Q: The target is a CARDB domain-containing protein from Streptomyces carminius: MWVSVEVTNQGGESASYEIEIRVTGPEGFNATVRATTNVLAPGEQASQAHTAMDMSGAPVPERAEVSIVSVTRAPS

The starting antibody Fv, numbered sequentially along each chain, is: VH: QVQLVQSGAEVKKPGSSVKVSCKASGYTIDDYLINWVRQAPGQGLEWIGQIFAKLDIINYNAKFQGRVTITVDKSTTTAYMELSSLRSEDTAVYFCAGLVLNKRRRLEFYWGQGTTVTVSS VL: DIQMTQSPSSLSASVGDRVTITCKASQDIDFYLAWYQQKPGKAPKFLIYYASYLGWGVPDRFSGSGSGTDFTLTISSLQPEDFATYFCQQLDVNPTTFGQGTKLEIK

Modelled complex:
Amino acid sequence: MWVSVEVTNQGGESASYEIEIRVTGPEGFNATVRATTNVLAPGEQASQAHTAMDMSGAPVPERAEVSIVSVTRAPS
Amino acid sequence: QVQLVQSGAEVKKPGSSVKVSCKASGYTIDDYLINWVRQAPGQGLEWIGQIFAKLDIINYNAKFQGRVTITVDKSTTTAYMELSSLRSEDTAVYFCAGLVLNKRRRLEFYWGQGTTVTVSS
Amino acid sequence: DIQMTQSPSSLSASVGDRVTITCKASQDIDFYLAWYQQKPGKAPKFLIYYASYLGWGVPDRFSGSGSGTDFTLTISSLQPEDFATYFCQQLDVNPTTFGQGTKLEIK
């Protein structure tokens, strides 16, 4: 399924971001999405499209639960 | 029939611009995450940028930021890549490559046939 | 940017041989790796996505394995039509990047 990730640098320094997202569904669908941005200036926003795929072959749900696993910020 | 069909070869002078088209059939252009990739003679592949028109998501390789514009015309189901301020090192075959989820929610990848762009003085 | 290093740069093999090509990422890319076949003068042809998922219509003599930083493409019984250059591509971090290629020559 398609997942969009939007990141805004709300800090005062340029930084890059790594976001890990888990996408889960009722019949055992479980996918990890990892999104990494370029360096973002303060206030700058990045958007990325990703595919969430369950590598075990579970059915793709009509509705999925999306949770943020981690956010890593690297100032530059 | 699922295809990405690109515009024909171009010969350009340094300092000019080129706009390459990529027309989708089978799927519509907004079903794709469209990537633009180039291959210089005898070289490997280099990513230029991407567009996912369904969500208006556009990303560029920082190397090309400021010189490249990627757009979509949904009415003609066509993506475009325009590269400006051309130099001789921009001589390459330019590909569009589309990632799509089919009806069974599986990934399919389609490549256009390539567009040769020659930059010479 | 993530560097993708392929090994070997080229190899020669006979029809029927088992061939292994490796790809190494400069950082952990989990399973976000694709393999492509490219013949001279042609666009790349997709083979494997997410390290091990065989593409539609790709012969099952092709297989992929690995995760993290080390990945392998295997051709279990080489055929004459498998003469090509093979590329890996990491799909984890933009800019998405490609290995330098492995040229497979048939003896």
């Amino acid at each position: 399924m398609w997942v969009s990730v939007e990141v805004t640098n709300q800090g005062g320094e340029s930084a890059s971001y790594e976001i890990e997202i888990r996408v889960t569904g009722p019949e055992g669908f479980n996918a990890t999405v990892r999104a990494t941005t370029n360096v973002l200036a303060p206030g700058e926003q990045a958007s990325q499209a990703h595919t969430a795929m369950d590598m075990s072959g579970a059915p793709v749900p009509e509705r999925a639960e999306v949770s943020i696993v981690s956010v890593t910020r690297a100032p530059s | 029939q699922v295809q990405l069909v690109q515009s024909g070869a171009e010969v350009k002078k340094p300092g000019s611009s080129v706009k390459v088209s990529c027309k989708a059939s089978g799927y519509t252009i907004d079903d794709y995450l469209i990537n633009w990739v180039r291959q210089a003679p005898g070289q490997g592949l280099e990513w230029i940028g991407q567009i996912f028109a369904k969500l208006d998501i556009i990303n560029y390789n920082a190397k090309f930021q400021g010189r490249v514009t990627i757009t979509v015309d949904k009415s003609t189901t066509t993506a475009y890549m325009e590269l400006s301020s051309l130099r001789s090192e921009d001589t390459a075959v330019y590909f569009c490559a589309g990632l799509v989820l089919n009806k069974r929610r599986r990934l399919e990848f389609y490549w256009g046939q390539g567009t040769t762009v020659t930059v010479s003085s | 940017d993530i560097q993708m290093t392929q090994s070997p740069s080229s190899l020669s093999a006979s029809v029927g041989d088992r061939v292994t090509i490796t790809c190494k990422a400069s950082q952990d890319i989990d399973f976000y790796l694709a393999w492509y076949q490219q013949k001279p003068g042609k666009a790349p042809k997709f083979l494997i996505y997410y390290a091990s998922y065989l593409g539609w219509g790709v012969p099952d003599r092709f297989s992929g394995s690995g995760s993290g930083t080390d990945f392998t493409l295997t051709i279990s019984s080489l055929q004459p039509e498998d003469f090509a250059t093979y590329f890996c591509q990491q799909l984890d971090v933009n800019p998405t990047t490609f290995g330098q290629g492995t040229k497979l020559e048939i003896k």

A: The structures and every effect on binding described here are computational predictions, not measurements.

Q: The first trial is heavy Leu33Gln + Arg105Trp. Leu33 packs against target Trp2, and Arg105 against target Val60. Should I expect this to leave binding intact, or change it?

A: Change it, much for the worse by prediction. No reliable pose emerges. Polar glutamine may suit the tryptophan ring poorly, but either replacement could be responsible.

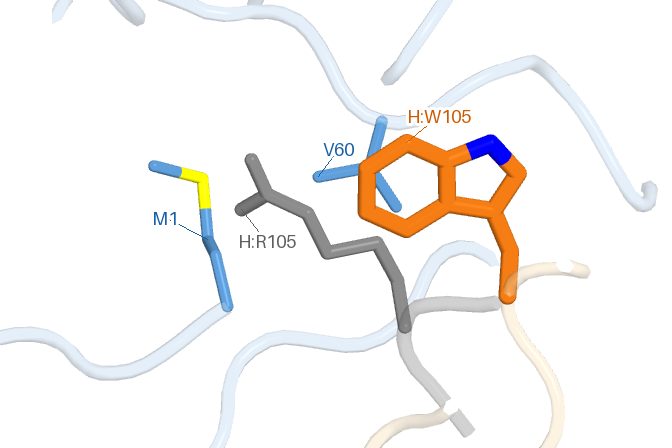
Heavy Arg105Trp near target Met1 and Val60, with the old side chain gray, the new one orange and target residues blue. Throughout, dashed lines are the polar contacts of just the one model drawn; the text goes by what most predictions agree on, which may be fewer bonds.

Q: In heavy Asn102Asp + light Tyr32Gln, Asn102 has no lasting contact, while Tyr32 hydrogen-bonds to the backbone of target Thr32. What is the expected affinity change?

A: A predicted increase, making this the parent sequence. Asp102 still makes no stable contact, and Gln32 only grazes target Arg34. Light Phe31 leaves target Met55, but heavy Leu101, light Asp30 and light Asp92 gain contacts with target Thr51, Arg34 and Thr36, respectively. The benefit may be indirect, and neither replacement can be singled out.

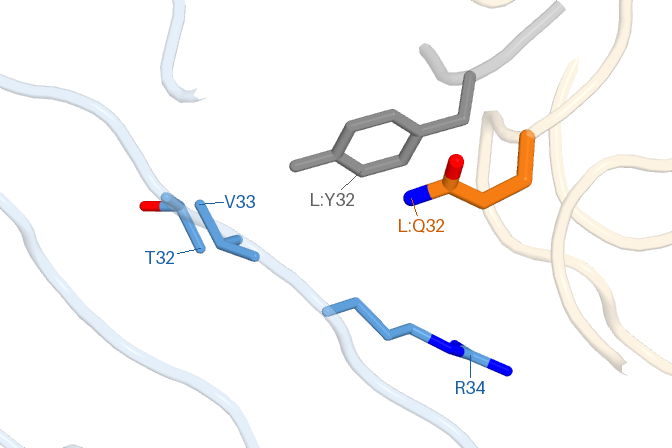
Light Tyr32Gln beside target Thr32, Val33 and Arg34.

Q: Light Tyr49 brushes target Thr51, and light Asp92 forms a salt bridge with target Arg34 and a hydrogen bond with Thr36. Does Tyr49Asp + Asp92Gln make a weaker binder?

A: Yes, a weaker one in the prediction. Asp49 holds no contact, and Gln92 bonds to the Arg34 backbone instead. Light Asp30 picks up a salt bridge to Arg34, but contacts with target Thr51 and Met53 slip. Losing the charge at 92 plausibly contributes.

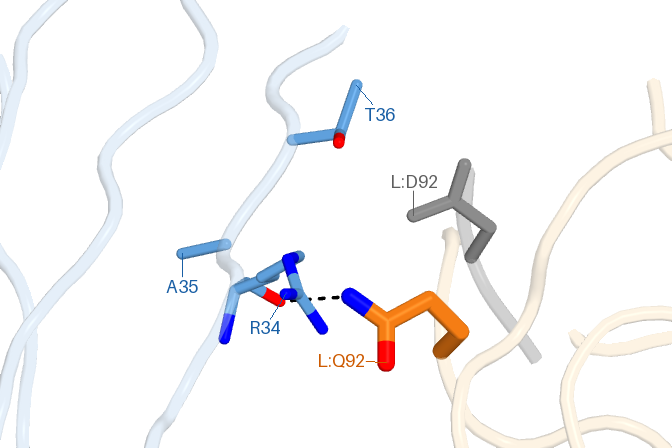
Light Asp92Gln beside target Arg34, Ala35 and Thr36.

Q: Light Val93 rests against target Thr36. Sort Val93Ala into one of three bins: stronger binder, weaker binder, or no change.

A: Stronger binder, as modelled, and the new parent sequence. Alanine gives up that contact, while light Phe31 now packs against target Thr32. A smaller side chain may let the light-chain loops settle better.

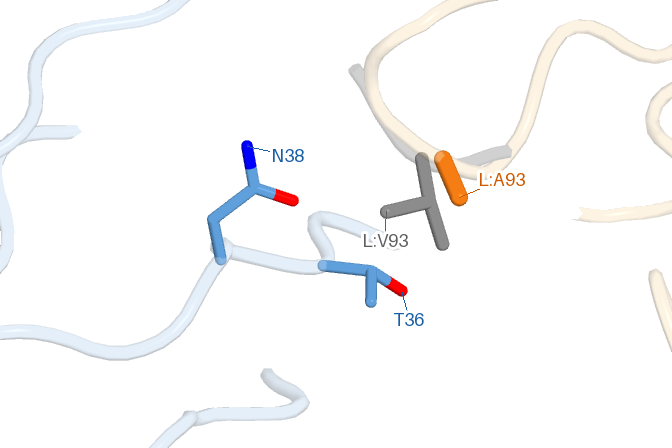
Light Val93Ala near target Thr36 and Asn38.

Q: Light Ile29 skims target Arg34, and light Asp30 lies against it. Should I expect Ile29Phe + Asp30Asn to leave binding intact?

A: No, the predicted change is for the worse. Phe29 still only skims Arg34, and Asn30 bonds to the target Thr32 backbone. Despite some new packing, light Gln32 and Asp92 lose hydrogen bonds to target Arg34 and Thr36. Added bulk or lost negative charge could be the cause.

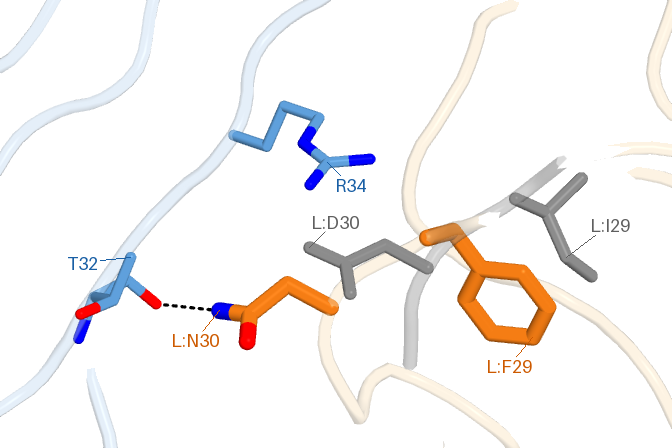
Light Ile29Phe + Asp30Asn near target Thr32 and Arg34.

Q: Heavy Leu107, in CDR-H3, packs against target Met53. What affinity change is expected for Leu107Thr?

A: A computed decrease. Threonine hardly reaches Met53, and packing against target Val60, Arg34 and Thr32 also goes. The greasy methionine probably favors a longer nonpolar partner.

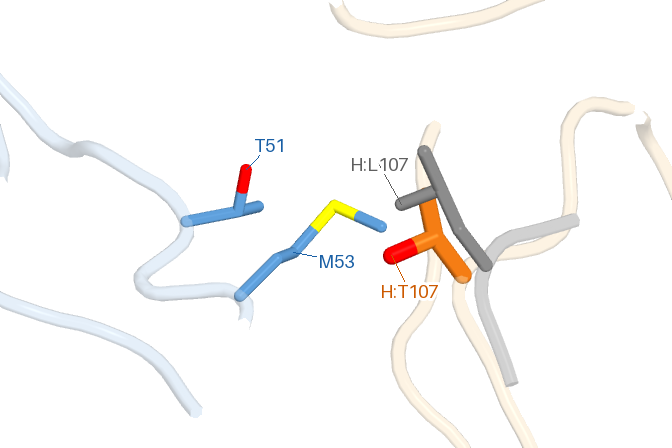
Heavy Leu107Thr near target Thr51 and Met53.

Q: Heavy Arg105 lies against target Val60. Might you tell me whether Arg105Ile weakens binding?

A: Yes, it is predicted to. Isoleucine keeps the contact, and heavy Arg104 gains contacts with target Val60 and Pro61, though light Phe31 leaves target Thr32. The contacts do not clearly explain the decline.

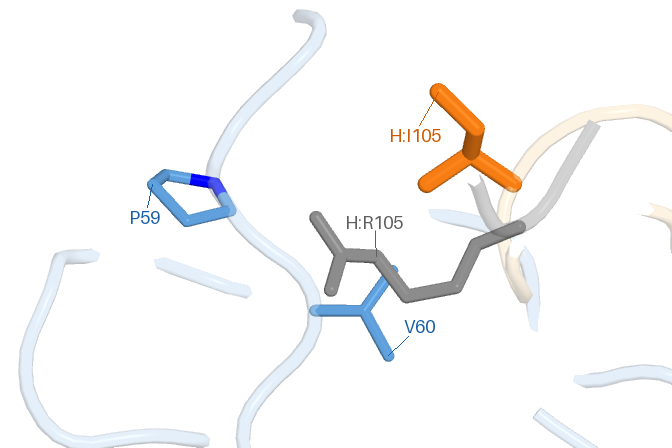
Heavy Arg105Ile beside target Pro59 and Val60.

Q: Heavy Leu33 packs against target Trp2, and light Asp92 holds target Arg34 and Thr36. Which bin fits heavy Leu33Tyr + light Asp92Ala: stronger, weaker or no change?

A: Weaker, by a large predicted margin, with no trustworthy pose. Tyrosine may crowd Trp2, and alanine cannot form a salt bridge. Both positions have now changed twice in losing designs, though never alone.

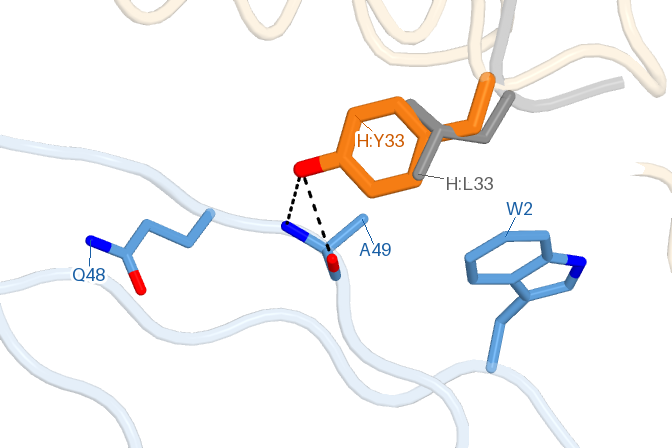
Heavy Leu33Tyr near target Trp2, Gln48 and Ala49.

Q: Heavy Leu55 grazes target Ser4, and light framework residue Tyr49 now packs against target Met53. Should heavy Leu55Thr + light Tyr49Thr leave binding intact, or change it?

A: Leave it about intact, by prediction, and the parent sequence stays. Thr55 still grazes Ser4, Thr49 loses its contact, and heavy Leu107 adds packing against target Thr51. Neither original side chain seems essential.

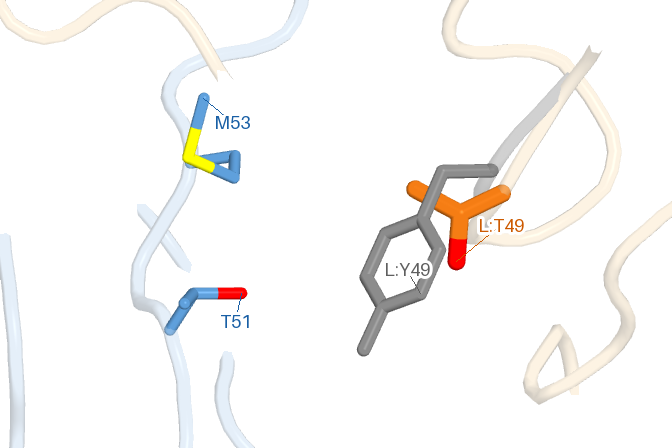
Light Tyr49Thr near target Thr51 and Met53.

Q: Heavy Phe52 packs against target Trp2 and Ala49, while light Ser52 just reaches target Met55. What is the expected affinity change for heavy Phe52Met + light Ser52Met?

A: A predicted decrease. Heavy Met52 keeps both partners, light Met52 holds none, and light Tyr50 shifts from target Met53 to Met55. A flexible chain may fit Trp2 less well than a flat ring, although the light replacement could also matter.

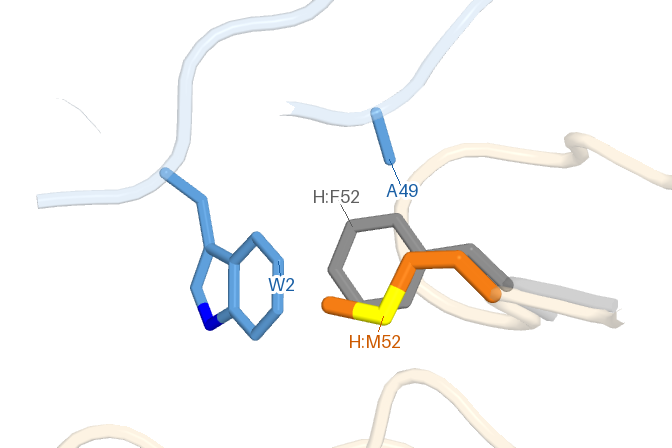
Heavy Phe52Met beside target Trp2 and Ala49.

Q: Heavy Ile57 spans target Ser47, Gln48 and Ala49, and light Tyr49 touches target Met53. Does heavy Ile57Pro + light Tyr49Phe give a weaker binder?

A: Yes, far weaker as modelled. Phe49 retains Met53, but Pro57 loses Ala49. Since position 49 tolerated threonine, proline is the likelier cause, perhaps by distorting the CDR-H2 backbone.

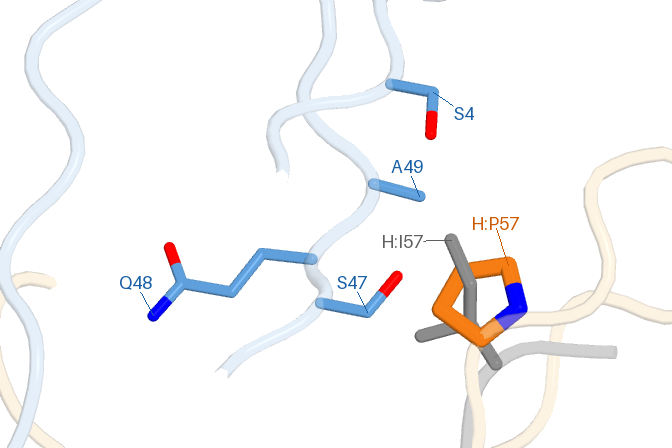
Heavy Ile57Pro near target Ser4, Ser47, Gln48 and Ala49.

Q: Take heavy Phe52Leu alone, again replacing the ring against target Trp2 and Ala49. Stronger, weaker or no change?

A: Weaker, the prediction says. Leucine keeps Trp2 but loses Ala49. Together with the methionine result, this suggests that the site favors an aromatic shape over hydrophobicity alone.

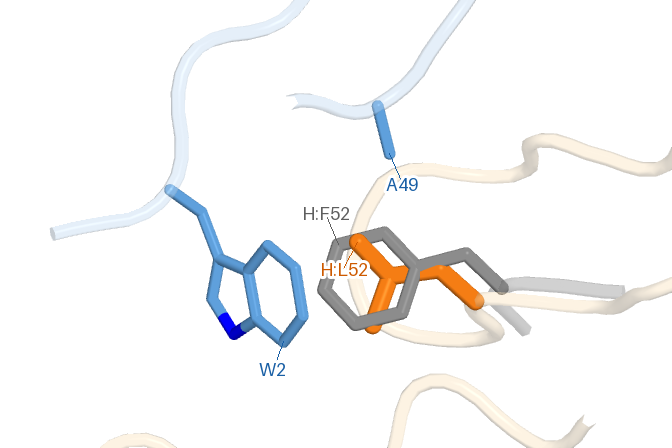
Heavy Phe52Leu beside target Trp2 and Ala49.

Q: Heavy Arg105 packs against target Val60, and light Phe31 against target Thr32. Should I expect heavy Arg105Asn + light Phe31Tyr to change binding?

A: Yes, for the better by prediction, and this becomes the parent sequence. Asn105 keeps Val60 and hydrogen-bonds to the target Met1 backbone, while Tyr31 bonds to the Thr32 backbone. Light Tyr49 leaves target Met53. Both new side chains offer polar groups to exposed backbone, a plausible benefit whose credit cannot be divided.

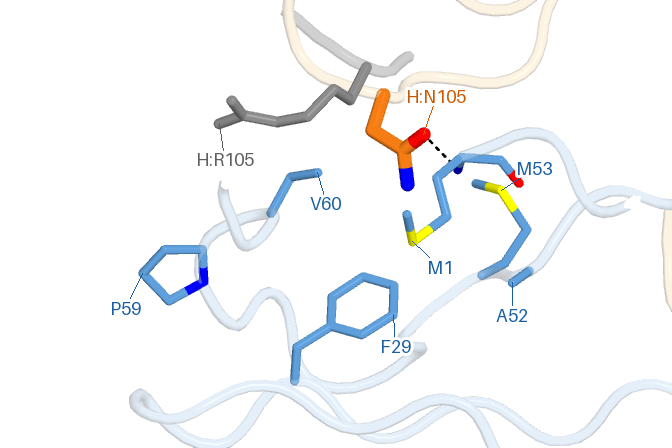
Heavy Arg105Asn among target Met1, Phe29, Ala52, Met53, Pro59 and Val60.

Q: Heavy Leu101 packs against target Met1, Trp2, Thr51 and Met53. What affinity change is expected for Leu101Pro?

A: A computed decrease. Proline loses Met53, and heavy Asn105 trades its Met1 bond for contacts with target Met53 and Asp54. The short, rigid residue probably reshapes CDR-H3 and covers this patch less fully.

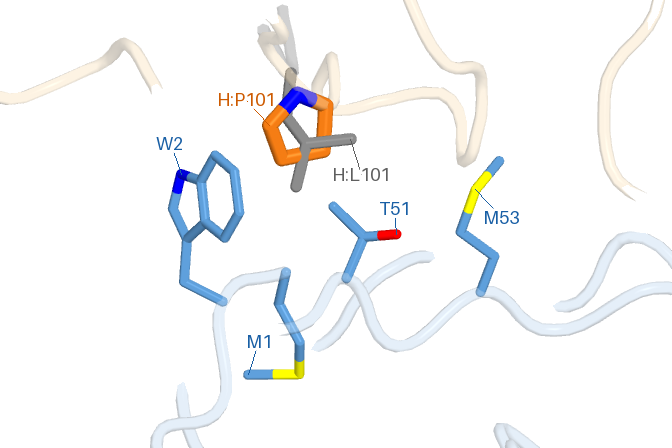
Heavy Leu101Pro among target Met1, Trp2, Thr51 and Met53.

Q: Now that same heavy Leu101Pro + light Asn94Met, where the Asn94 backbone hydrogen-bonds to target Asn38. Is this a weaker binder than the parent sequence?

A: Yes, weaker in the prediction. Met94 packs against target Gln48 instead, and heavy Asp31 gains a backbone bond to target Trp2. Pro101 again loses Met53, and the Met1 bond goes too. Proline alone was already unfavorable, so methionine's own effect is unclear.

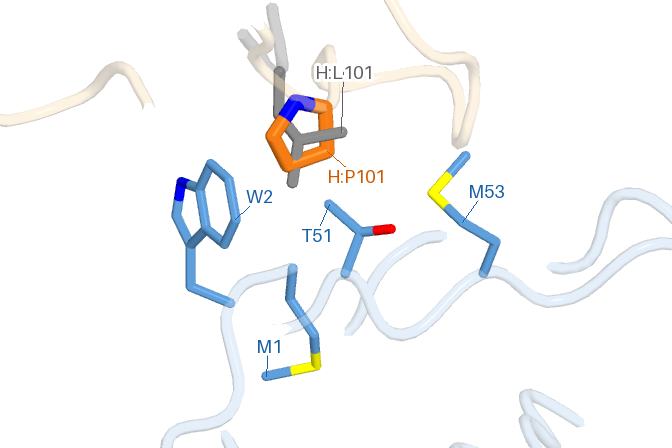
Heavy Leu101Pro, from the paired variant, near target Met1, Trp2, Thr51 and Met53.

Q: Which design is best overall?

A: The one carrying heavy Asn102Asp + Arg105Asn and light Phe31Tyr + Tyr32Gln + Val93Ala. It has a confidently modelled interface and is predicted to bind far better than the start: VH: QVQLVQSGAEVKKPGSSVKVSCKASGYTIDDYLINWVRQAPGQGLEWIGQIFAKLDIINYNAKFQGRVTITVDKSTTTAYMELSSLRSEDTAVYFCAGLVLDKRNRLEFYWGQGTTVTVSS VL: DIQMTQSPSSLSASVGDRVTITCKASQDIDYQLAWYQQKPGKAPKFLIYYASYLGWGVPDRFSGSGSGTDFTLTISSLQPEDFATYFCQQLDANPTTFGQGTKLEIK

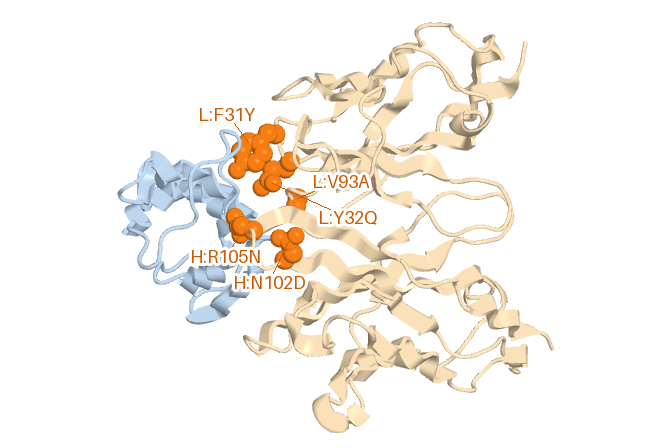
The final complex, with the target pale blue, the binder pale orange and side chains differing from the start as orange spheres.

Q: What does this target want from a binder?

A: The predictions favor nonpolar cover for target Trp2, from heavy Leu33, Leu99, Leu101 and an aromatic Phe52. Target Met53 suits leucines at heavy 101 and 107, supported by light Tyr50 and Tyr53. Heavy Ile57 lies along the target strand from Ser47 to Ala49, where heavy Asn59 adds a hydrogen bond.

Around target Arg34, they favor keeping light Asp28, Asp30 and the salt-bridging Asp92, with a small residue at light 93. Heavy Asn105, light Tyr31 and light Gln32 supply hydrogen bonds to the target backbone, though each arrived in a paired change. Heavy 55 and light 49 appear more forgiving.

They disfavor proline at heavy 101 and probably 57, threonine at heavy 107, isoleucine at heavy 105 and aliphatic substitutes for heavy Phe52. Paired trials also caution against replacing heavy Leu33 or removing the negative charges near target Arg34.